Q: The target is an AraC family ligand binding domain-containing protein from Gammaproteobacteria.

Target sequence: MARRIAVRPLYSMLFYQTMGIRNSSMKFTDQALSHNLVAYAKDYPHGTVEAEHSHRCAQLLHSLSGVIRIETAQGSWVIPPSKGMWIPAGVPHSLHISGAVKVRTLFVDPLARADLPNRCTVVDISLLLKALIVEAINVPLERPIGSRDERIIELILDELRRLKGLSFYAPTPTSADLKQLCHDISQRIA

Starting minibinder: GDEEMVERLRAFLQKLAALGPGAVMSEEDVARMRAEGEELLRRMAAADGKTVSEEDLAEYRRRLARYGDDITPLQLGMVFMSVLFELLDR

Modelled complex:
Amino acid sequence: MARRIAVRPLYSMLFYQTMGIRNSSMKFTDQALSHNLVAYAKDYPHGTVEAEHSHRCAQLLHSLSGVIRIETAQGSWVIPPSKGMWIPAGVPHSLHISGAVKVRTLFVDPLARADLPNRCTVVDISLLLKALIVEAINVPLERPIGSRDERIIELILDELRRLKGLSFYAPTPTSADLKQLCHDISQRIA
Amino acid sequence: GDEEMVERLRAFLQKLAALGPGAVMSEEDVARMRAEGEELLRRMAAADGKTVSEEDLAEYRRRLARYGDDITPLQLGMVFMSVLFELLDR
């Protein structure tokens, strides 16, 4: 009996089409939905603001340096370099950069694993996961079955499943308080 | 071939979308959409020659429960799709 592999792309497309999820970057987010996971790197100067957006893929937002403030309807979070932020698919968010920040982010097909984190969650980024994120920046989209590149992506997905045990509390109270805290942290890291 | 299952899936997803993908659902809407999802999992698995056990449905319910009272139609839909794919991949 032939495997039913052909129905999965159809059902996934129907889900995203029907749920009306908007993408701020068609190339990167669409690629994650076709390839389980895509890594993305961008460096930001101090004071950068990324306007509110959402996308069909989930996101693990991490930085190698600097502090990112993330705002959603449910609150604001301050992410120093030792932490990351899991953002479920479809959640609107904006980024506010304090200090020069080297963003390293994963865009993840939310259907790639059944038990990926299900809420906005601040997480610790393990040494292994950090190294994998950096390596994934150079992994091509087309990955041969059984290749090292495919194994890197699969291992990242397995590491993402472990994130739920590292979650912490609800967001902090105000934007003014968060701006001051981000500034203080940026001064200490510099 | 699977046109009937596509239309049933579309109808279920359209009901979720109508509640507002990012909205917090009432307890009544959560219970209704959970039950409709269970029935649809059974139908789609059966159409693929698979049987849904009580343990499978318990797992579906446990995954939904992780979201607590603030579960959204989008989150419920994602849990449904994940469980469906696990059943179809057997």
């Amino acid at each position: 009996m032939a495997r039913r592999i052909a129905v999965r792309p159809l059902y996934s497309m129907l889900f995203y089409q029907t749920m009306g999820i908007r993408n701020s970057s068609m190339k990167f987010t669409d690629q994650a939905l076709s390839h389980n996971l895509v890594a993305y790197a961008k460096d930001y100067p101090h004071g950068t603001v990324e306007a509110e957006h959402s996308h069909r893929c989930a996101q693990l937002l991490h930085s190698l340096s600097g502090v990112i403030r993330i705002e959603t309807a449910q609150g604001s979070w301050v992410i120093p370099p030792s932490k990351g932020m899991w953002i479920p698919a479809g959640v609107p968010h904006s980024l506010h950069i304090s200090g020069a920040v080297k963003v390293r982010t994963l865009f993840v097909d939310p259907l790639a694993r059944a038990d990926l984190p299900n809420r906005c969650t601040v997480v610790d980024i393990s040494l292994l996961l950090k190294a994998l994120i950096v390596e994934a920046i150079n992994v091509p989209l087309e990955r041969p079955i059984g290749s090292r590149d495919e194994r890197i992506i699969e291992l990242i997905l397995d590491e993402l499943r472990r994130l739920k045990g590292l979650s912490f509390y609800a967001p902090t109270p105000t934007s003014a308080d968060l701006k001051q805290l981000c500034h203080d942290i940026s001064q200490r890291i510099a | 071939g699977d046109e009937e299952m596509v239309e049933r899936l579309r109808a279920f997803l359209q009901k979720l979308a109508a509640l507002g993908p990012g909205a917090v659902m009432s307890e009544e809407d959560v219970a209704r959409m959970r039950a409709e999802g269970e029935e649809l999992l059974r139908r789609m698995a059966a159409a693929d020659g698979k049987t849904v056990s009580e343990e499978d449905l318990a797992e579906y319910r446990r995954r939904l429960a992780r979201y607590g009272d603030d579960i959204t139609p989008l989150q419920l839909g994602m849990v449904f799709m994940s469980v469906l794919f696990e059943l179809l991949d057997r």

A: Every complex discussed here is a computed model, so both the structures and the binding outcomes are predictions, with nothing measured.

Q: What does L13K do to the minibinder's binding?

A: It is predicted to impair binding. Leu13, in the binder's first helix, packs against the target's Leu14, Phe15 and Thr18. The lysine mutant has no reliable pose, so its contacts are unknown, but a charged side chain probably suits this largely nonpolar patch poorly. The starting design remains the template, the best design so far and the one that receives the next swap.

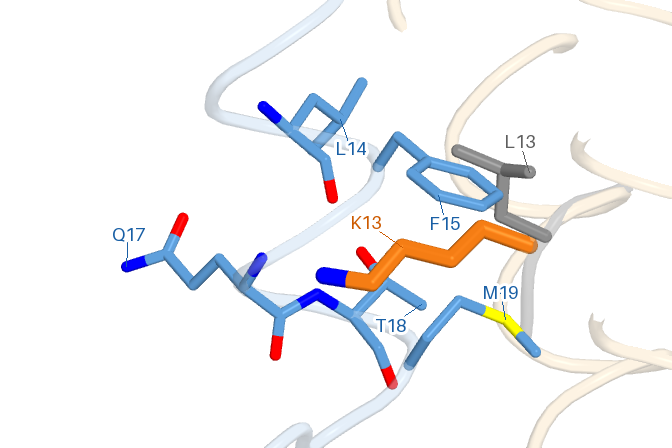
L13K laid onto the earlier design's pose near the target's Leu14, Phe15 and Thr18, with the old side chain gray, the new one orange and target residues blue. Here and below, any dashes link polar atoms that lie close in one sampled model; the text follows the consensus of the predictions, so the two can differ.

Q: Does Y60F improve binding, or is it a liability?

A: Neither; it's predicted to be neutral. Position 60, in the binder's third helix, makes no lasting contact with the target as tyrosine or phenylalanine, so removing the hydroxyl costs no interaction there. The template keeps Tyr60.

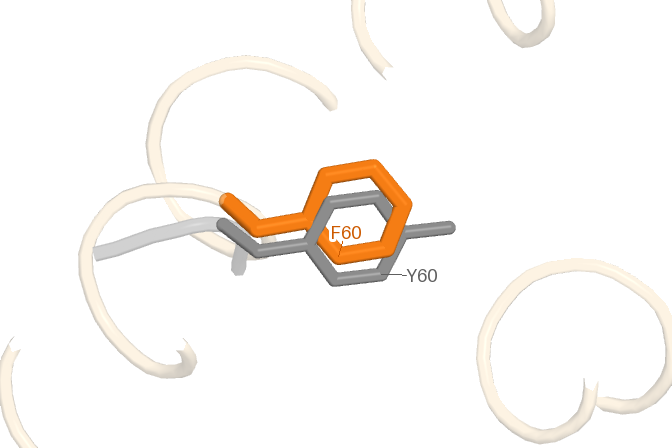
Close-up of Y60F, with no target residue near enough to be drawn.

Q: Would you expect G22D to loosen the binder's hold on the target?

A: No, it tightens the modelled hold. Gly22 sits in a binder loop and has no consistent contact with the target. Aspartate adds a negatively charged side chain that forms a salt bridge with the target's Arg56, which probably explains the gain. G22D joins the template.

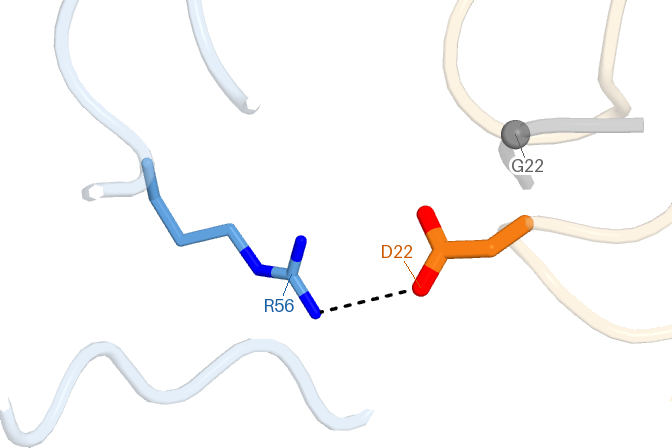
Close-up of G22D with the target's Arg56.

Q: Explain what S82P does to binding.

A: It greatly enhances predicted binding. Ser82, in the binder's fourth helix, packs against the target's Ala114, whereas proline meets Leu111 and Arg113 as well. Proline often disrupts helices, but here its compact ring seems to fit the target's loop.

Elsewhere, the binder's Asp48 gains a salt bridge to the target's Arg3, and the binder's Arg66 a hydrogen bond to the backbone of the target's Leu116. The binder's Arg63 also comes near the target's like-charged Arg161, yet the net gain is large. S82P is carried forward.

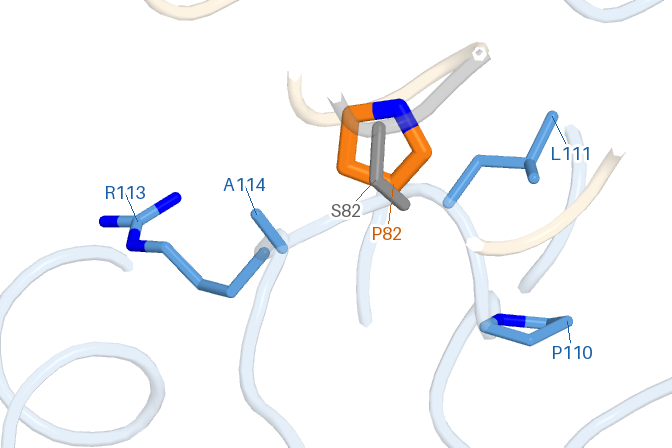
Close-up of S82P with the target's Pro110, Leu111, Arg113 and Ala114.

Q: Is D48K/Y67E an improvement or a liability?

A: Neither, according to the prediction. In the binder's second helix, Asp48 gives up its salt bridge to the target's Arg3, and lysine only grazes the target's Val7. In the third helix, Tyr67 packs against the target's Asn118, while glutamate finds no regular partner. The binder's Ala17 also leaves the target's Met19. These contacts don't explain why the losses cost so little. The template is unchanged.

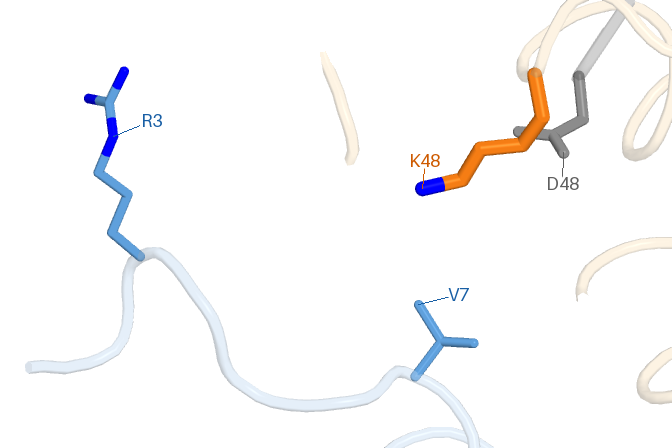
Close-up of D48K with the target's Arg3 and Val7.

Q: Would L88Y loosen the hold?

A: No, the computed hold is about the same. Leu88, late in the binder's fourth helix, only brushes the target's Val7 and Tyr11 in this template's model. The larger tyrosine packs against both and against Arg4, to which its backbone also hydrogen-bonds. However, the binder's Gln14, Ala17 and Asp89 lose packing against the target's Thr18, Met19 and Arg4, respectively, which may offset the gains. Leu88 stays.

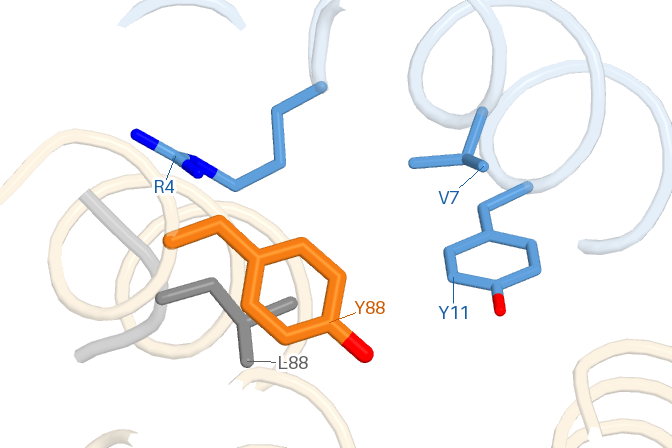
Close-up of L88Y with the target's Arg4, Val7 and Tyr11.

Q: What does F85W do to binding?

A: It leaves predicted binding essentially unchanged. Phe85, in the binder's fourth helix, lies against the target's Arg8 and Tyr11. Tryptophan keeps that packing and adds a hydrogen bond to the backbone of the target's Leu111, while the binder's Val6 picks up contact with the target's Tyr11. Either aromatic ring seems adequate, and the template retains Phe85.

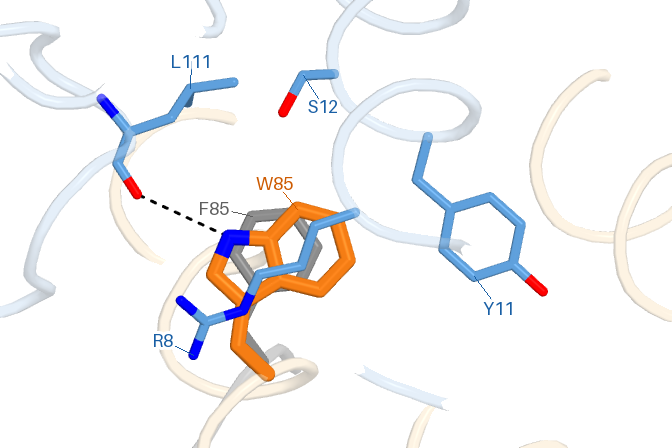
Close-up of F85W with the target's Arg8, Tyr11, Ser12 and Leu111.

Q: Does E86P improve binding, or is it a liability?

A: Neither; it's neutral in the model. Glu86, in the binder's fourth helix, forms a salt bridge with the target's Arg161, whereas proline just skims the target's Arg8. The binder's Arg66 loses its hydrogen bond to the target's Leu116, and its Ala17 loses contact with the target's Met19. In exchange, the binder's Arg63 escapes the like charge of Arg161 and hydrogen-bonds to the backbone of the target's Ala114. The effects may cancel, and Glu86 stays.

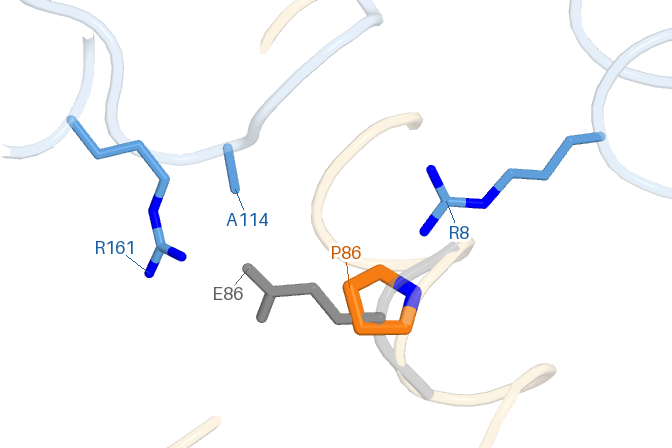
Close-up of E86P with the target's Arg8, Ala114 and Arg161.

Q: Would you expect R10H/Q14H to loosen the hold?

A: No, the predicted hold hardly changes. Both positions are in the binder's first helix. Arg10 packs against the target's Leu14, and histidine there also reaches Thr18. Gln14 packs against that same threonine, but its replacement makes only glancing contact. The binder's Asp89 also loses a salt bridge to the target's Arg4. The pair seems mostly to redistribute contacts, and neither swap is kept.

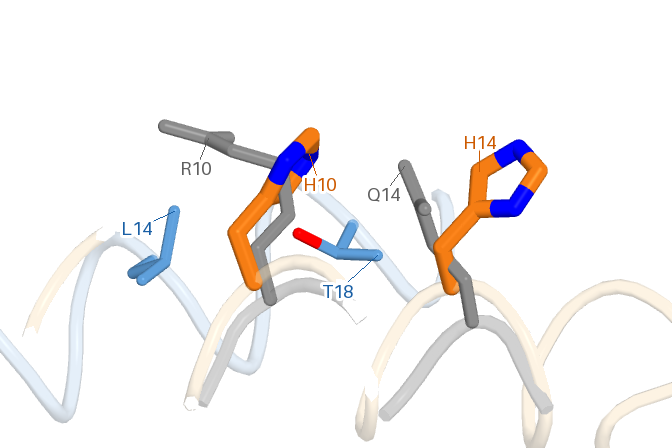
Close-up of R10H/Q14H with the target's Leu14 and Thr18.

Q: Explain what P82A does to binding.

A: It severely impairs predicted binding. The binder's Pro82 nestles against the target's Leu111, Arg113 and Ala114, while alanine loses Arg113 and scarcely reaches the other two. The binder's Arg66 also loses its hydrogen bond to the target's Leu116, and its Tyr67 comes off the target's Asn118. The binder's Arg63 moves away from the target's Arg161, but that relief appears insufficient. Alanine, like serine, probably fills too little of this spot. Pro82 stays.

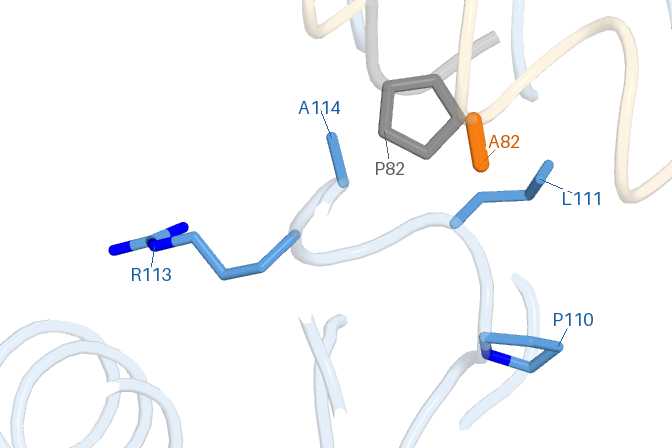
Close-up of P82A with the target's Pro110, Leu111, Arg113 and Ala114.

Q: Does R66D/D89E improve binding, or is it a liability?

A: It's predicted to improve binding. Arg66, in the binder's third helix, hydrogen-bonds to the target's Asn118 and the backbone of Leu116. Aspartate drops these bonds but keeps the one from its own backbone to the target's Arg119. In the fourth helix, Asp89 forms salt bridges with the target's Arg4 and Arg8, and glutamate retains only Arg8.

Meanwhile, the binder's Gln14 leaves the target's Thr18, and its Arg63 trades proximity to the target's Arg161 for a hydrogen bond to the backbone of Ala114. Less positive charge facing an arginine-rich surface may help, but neither swap can be credited alone. Both enter the template.

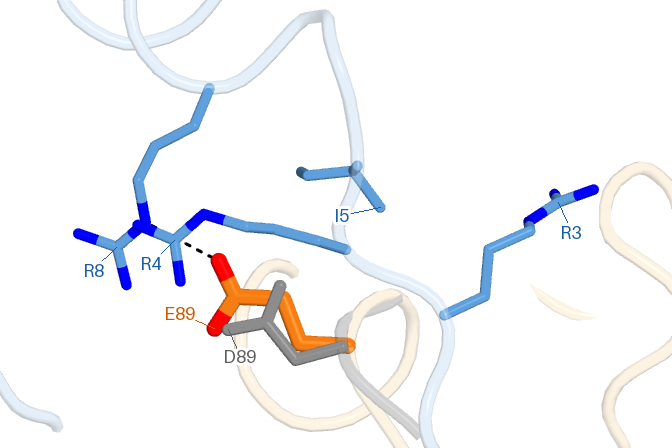
Close-up of D89E with the target's Arg3, Arg4, Ile5 and Arg8.

Q: Would P82I loosen the hold?

A: Yes, the modelled hold loosens. Isoleucine at binder position 82 still packs against the target's Leu111 and Ala114 but misses Arg113. The binder's Gln14 regains the target's Thr18, while its Ala17, Pro21 and Arg63 lose contacts with the target's Thr18, Met19 and Ala114, respectively. Since serine, alanine and isoleucine all fall short, proline's shape or backbone constraint probably matters more than nonpolar bulk. The template keeps proline.

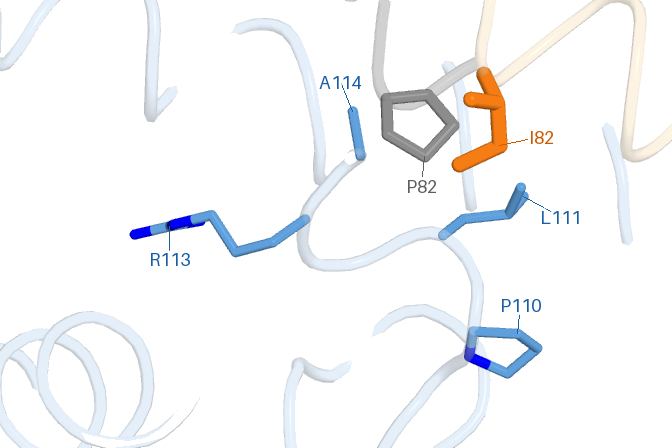
Close-up of P82I with the target's Pro110, Leu111, Arg113 and Ala114.

Q: What does R90Q do to binding?

A: It leaves computed binding about where it was. Position 90 is the binder's flexible-looking tail end, where neither arginine nor glutamine settles against the target. Removing a positive charge apparently matters little here, and Arg90 stays.

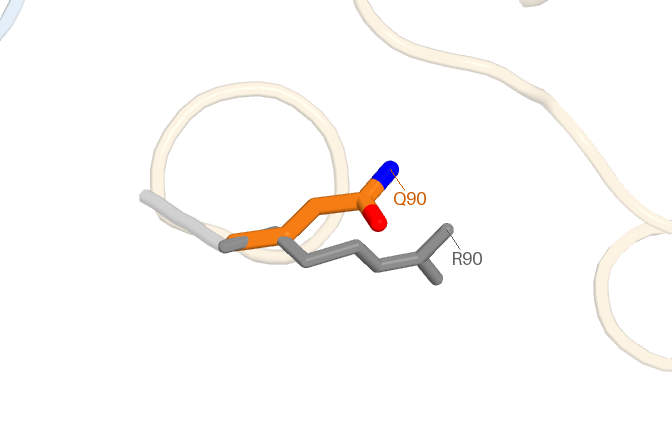
Close-up of R90Q, with no target residue within drawing range.

Q: Is F85N an improvement or a liability?

A: It's a predicted liability. The binder's Phe85 packs against the target's Arg8 and Tyr11, but the small, polar asparagine reaches only Arg8. A new hydrogen bond from the binder's Glu86 to the backbone of the target's Ala114 doesn't make up for it. Given that tryptophan is tolerated, a broad ring against Tyr11 is probably what counts. Phe85 stays.

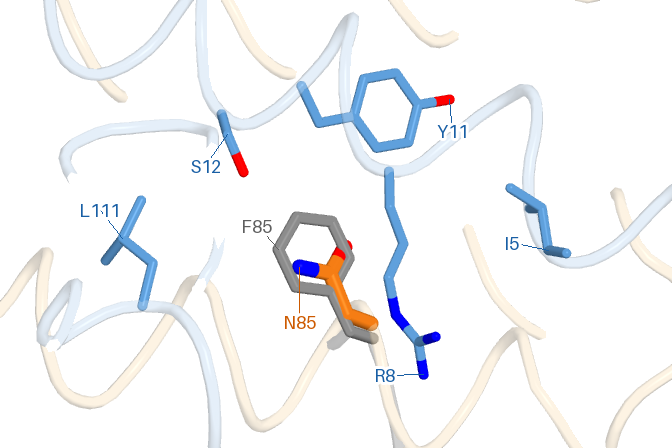
Close-up of F85N with the target's Arg8, Tyr11 and Leu111.

Q: Would you expect L16F to loosen the hold?

A: Yes, the predicted hold loosens sharply. Leucine and phenylalanine both pack against the target's Met19 from the binder's first helix, so the local contact doesn't explain it. Farther away, the binder's Met78 and Phe85 gain the target's Tyr16 and Ala114, respectively, while its Pro21 loses the target's Met19 and its Arg63 loses the target's Ala114 and Asp115. The bulkier ring may shift how the whole binder sits. Leu16 stays.

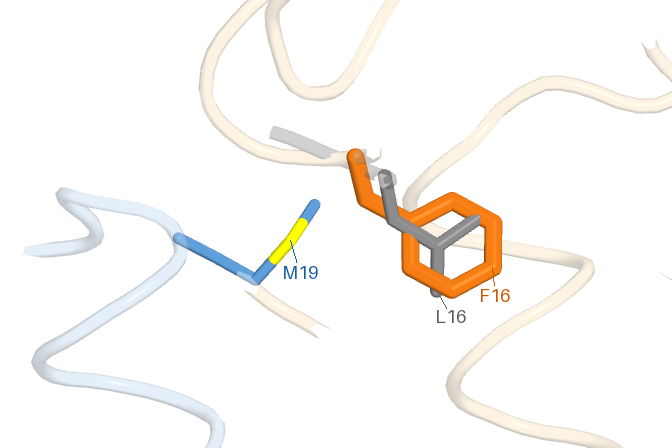
Close-up of L16F with the target's Met19, the old binder laid onto the new pose.

Q: Which design is best overall?

A: The one carrying G22D/R66D/S82P/D89E. It is predicted to bind far better than the starting design, and its interface is modelled with confidence.

Final sequence: GDEEMVERLRAFLQKLAALGPDAVMSEEDVARMRAEGEELLRRMAAADGKTVSEEDLAEYRRRLADYGDDITPLQLGMVFMPVLFELLER

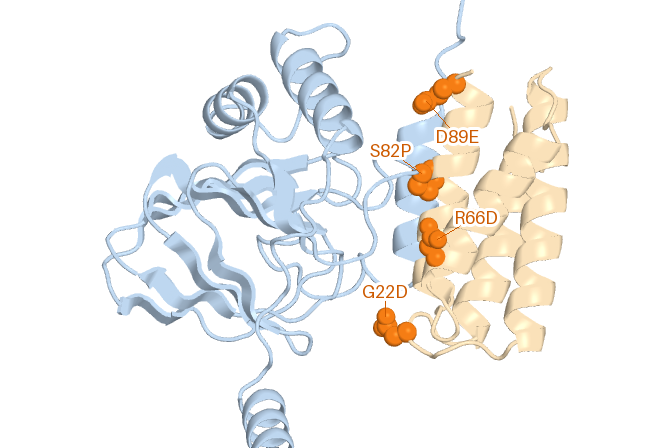
The whole final complex, with the target pale blue, the binder pale orange and the side chains that differ from the start as orange spheres.

Q: What does this target want from a binder?

A: The predictions favor a nonpolar face against the target's Tyr11, Leu14, Phe15, Thr18 and Met19. The binder supplies it with leucines at 13 and 16 and an aromatic ring at 85, alongside Leu9, Met44, Leu74, Met78, Met81 and Leu84, which contact this patch but are untested. Proline at binder position 82, against the target's Leu111, Arg113 and Ala114, gives the largest predicted gain.

Around that core, the models favor some acidic side chains facing target arginines, most clearly the binder's Asp22 opposite Arg56, while Asp66 and Glu89 are supported only as a pair. Not every salt bridge is needed, as the mutants at binder positions 48 and 86 suggest, and extra contacts alone guarantee nothing. The predictions argue against lysine at binder position 13, phenylalanine at 16, asparagine at 85, and serine, alanine or isoleucine in place of Pro82.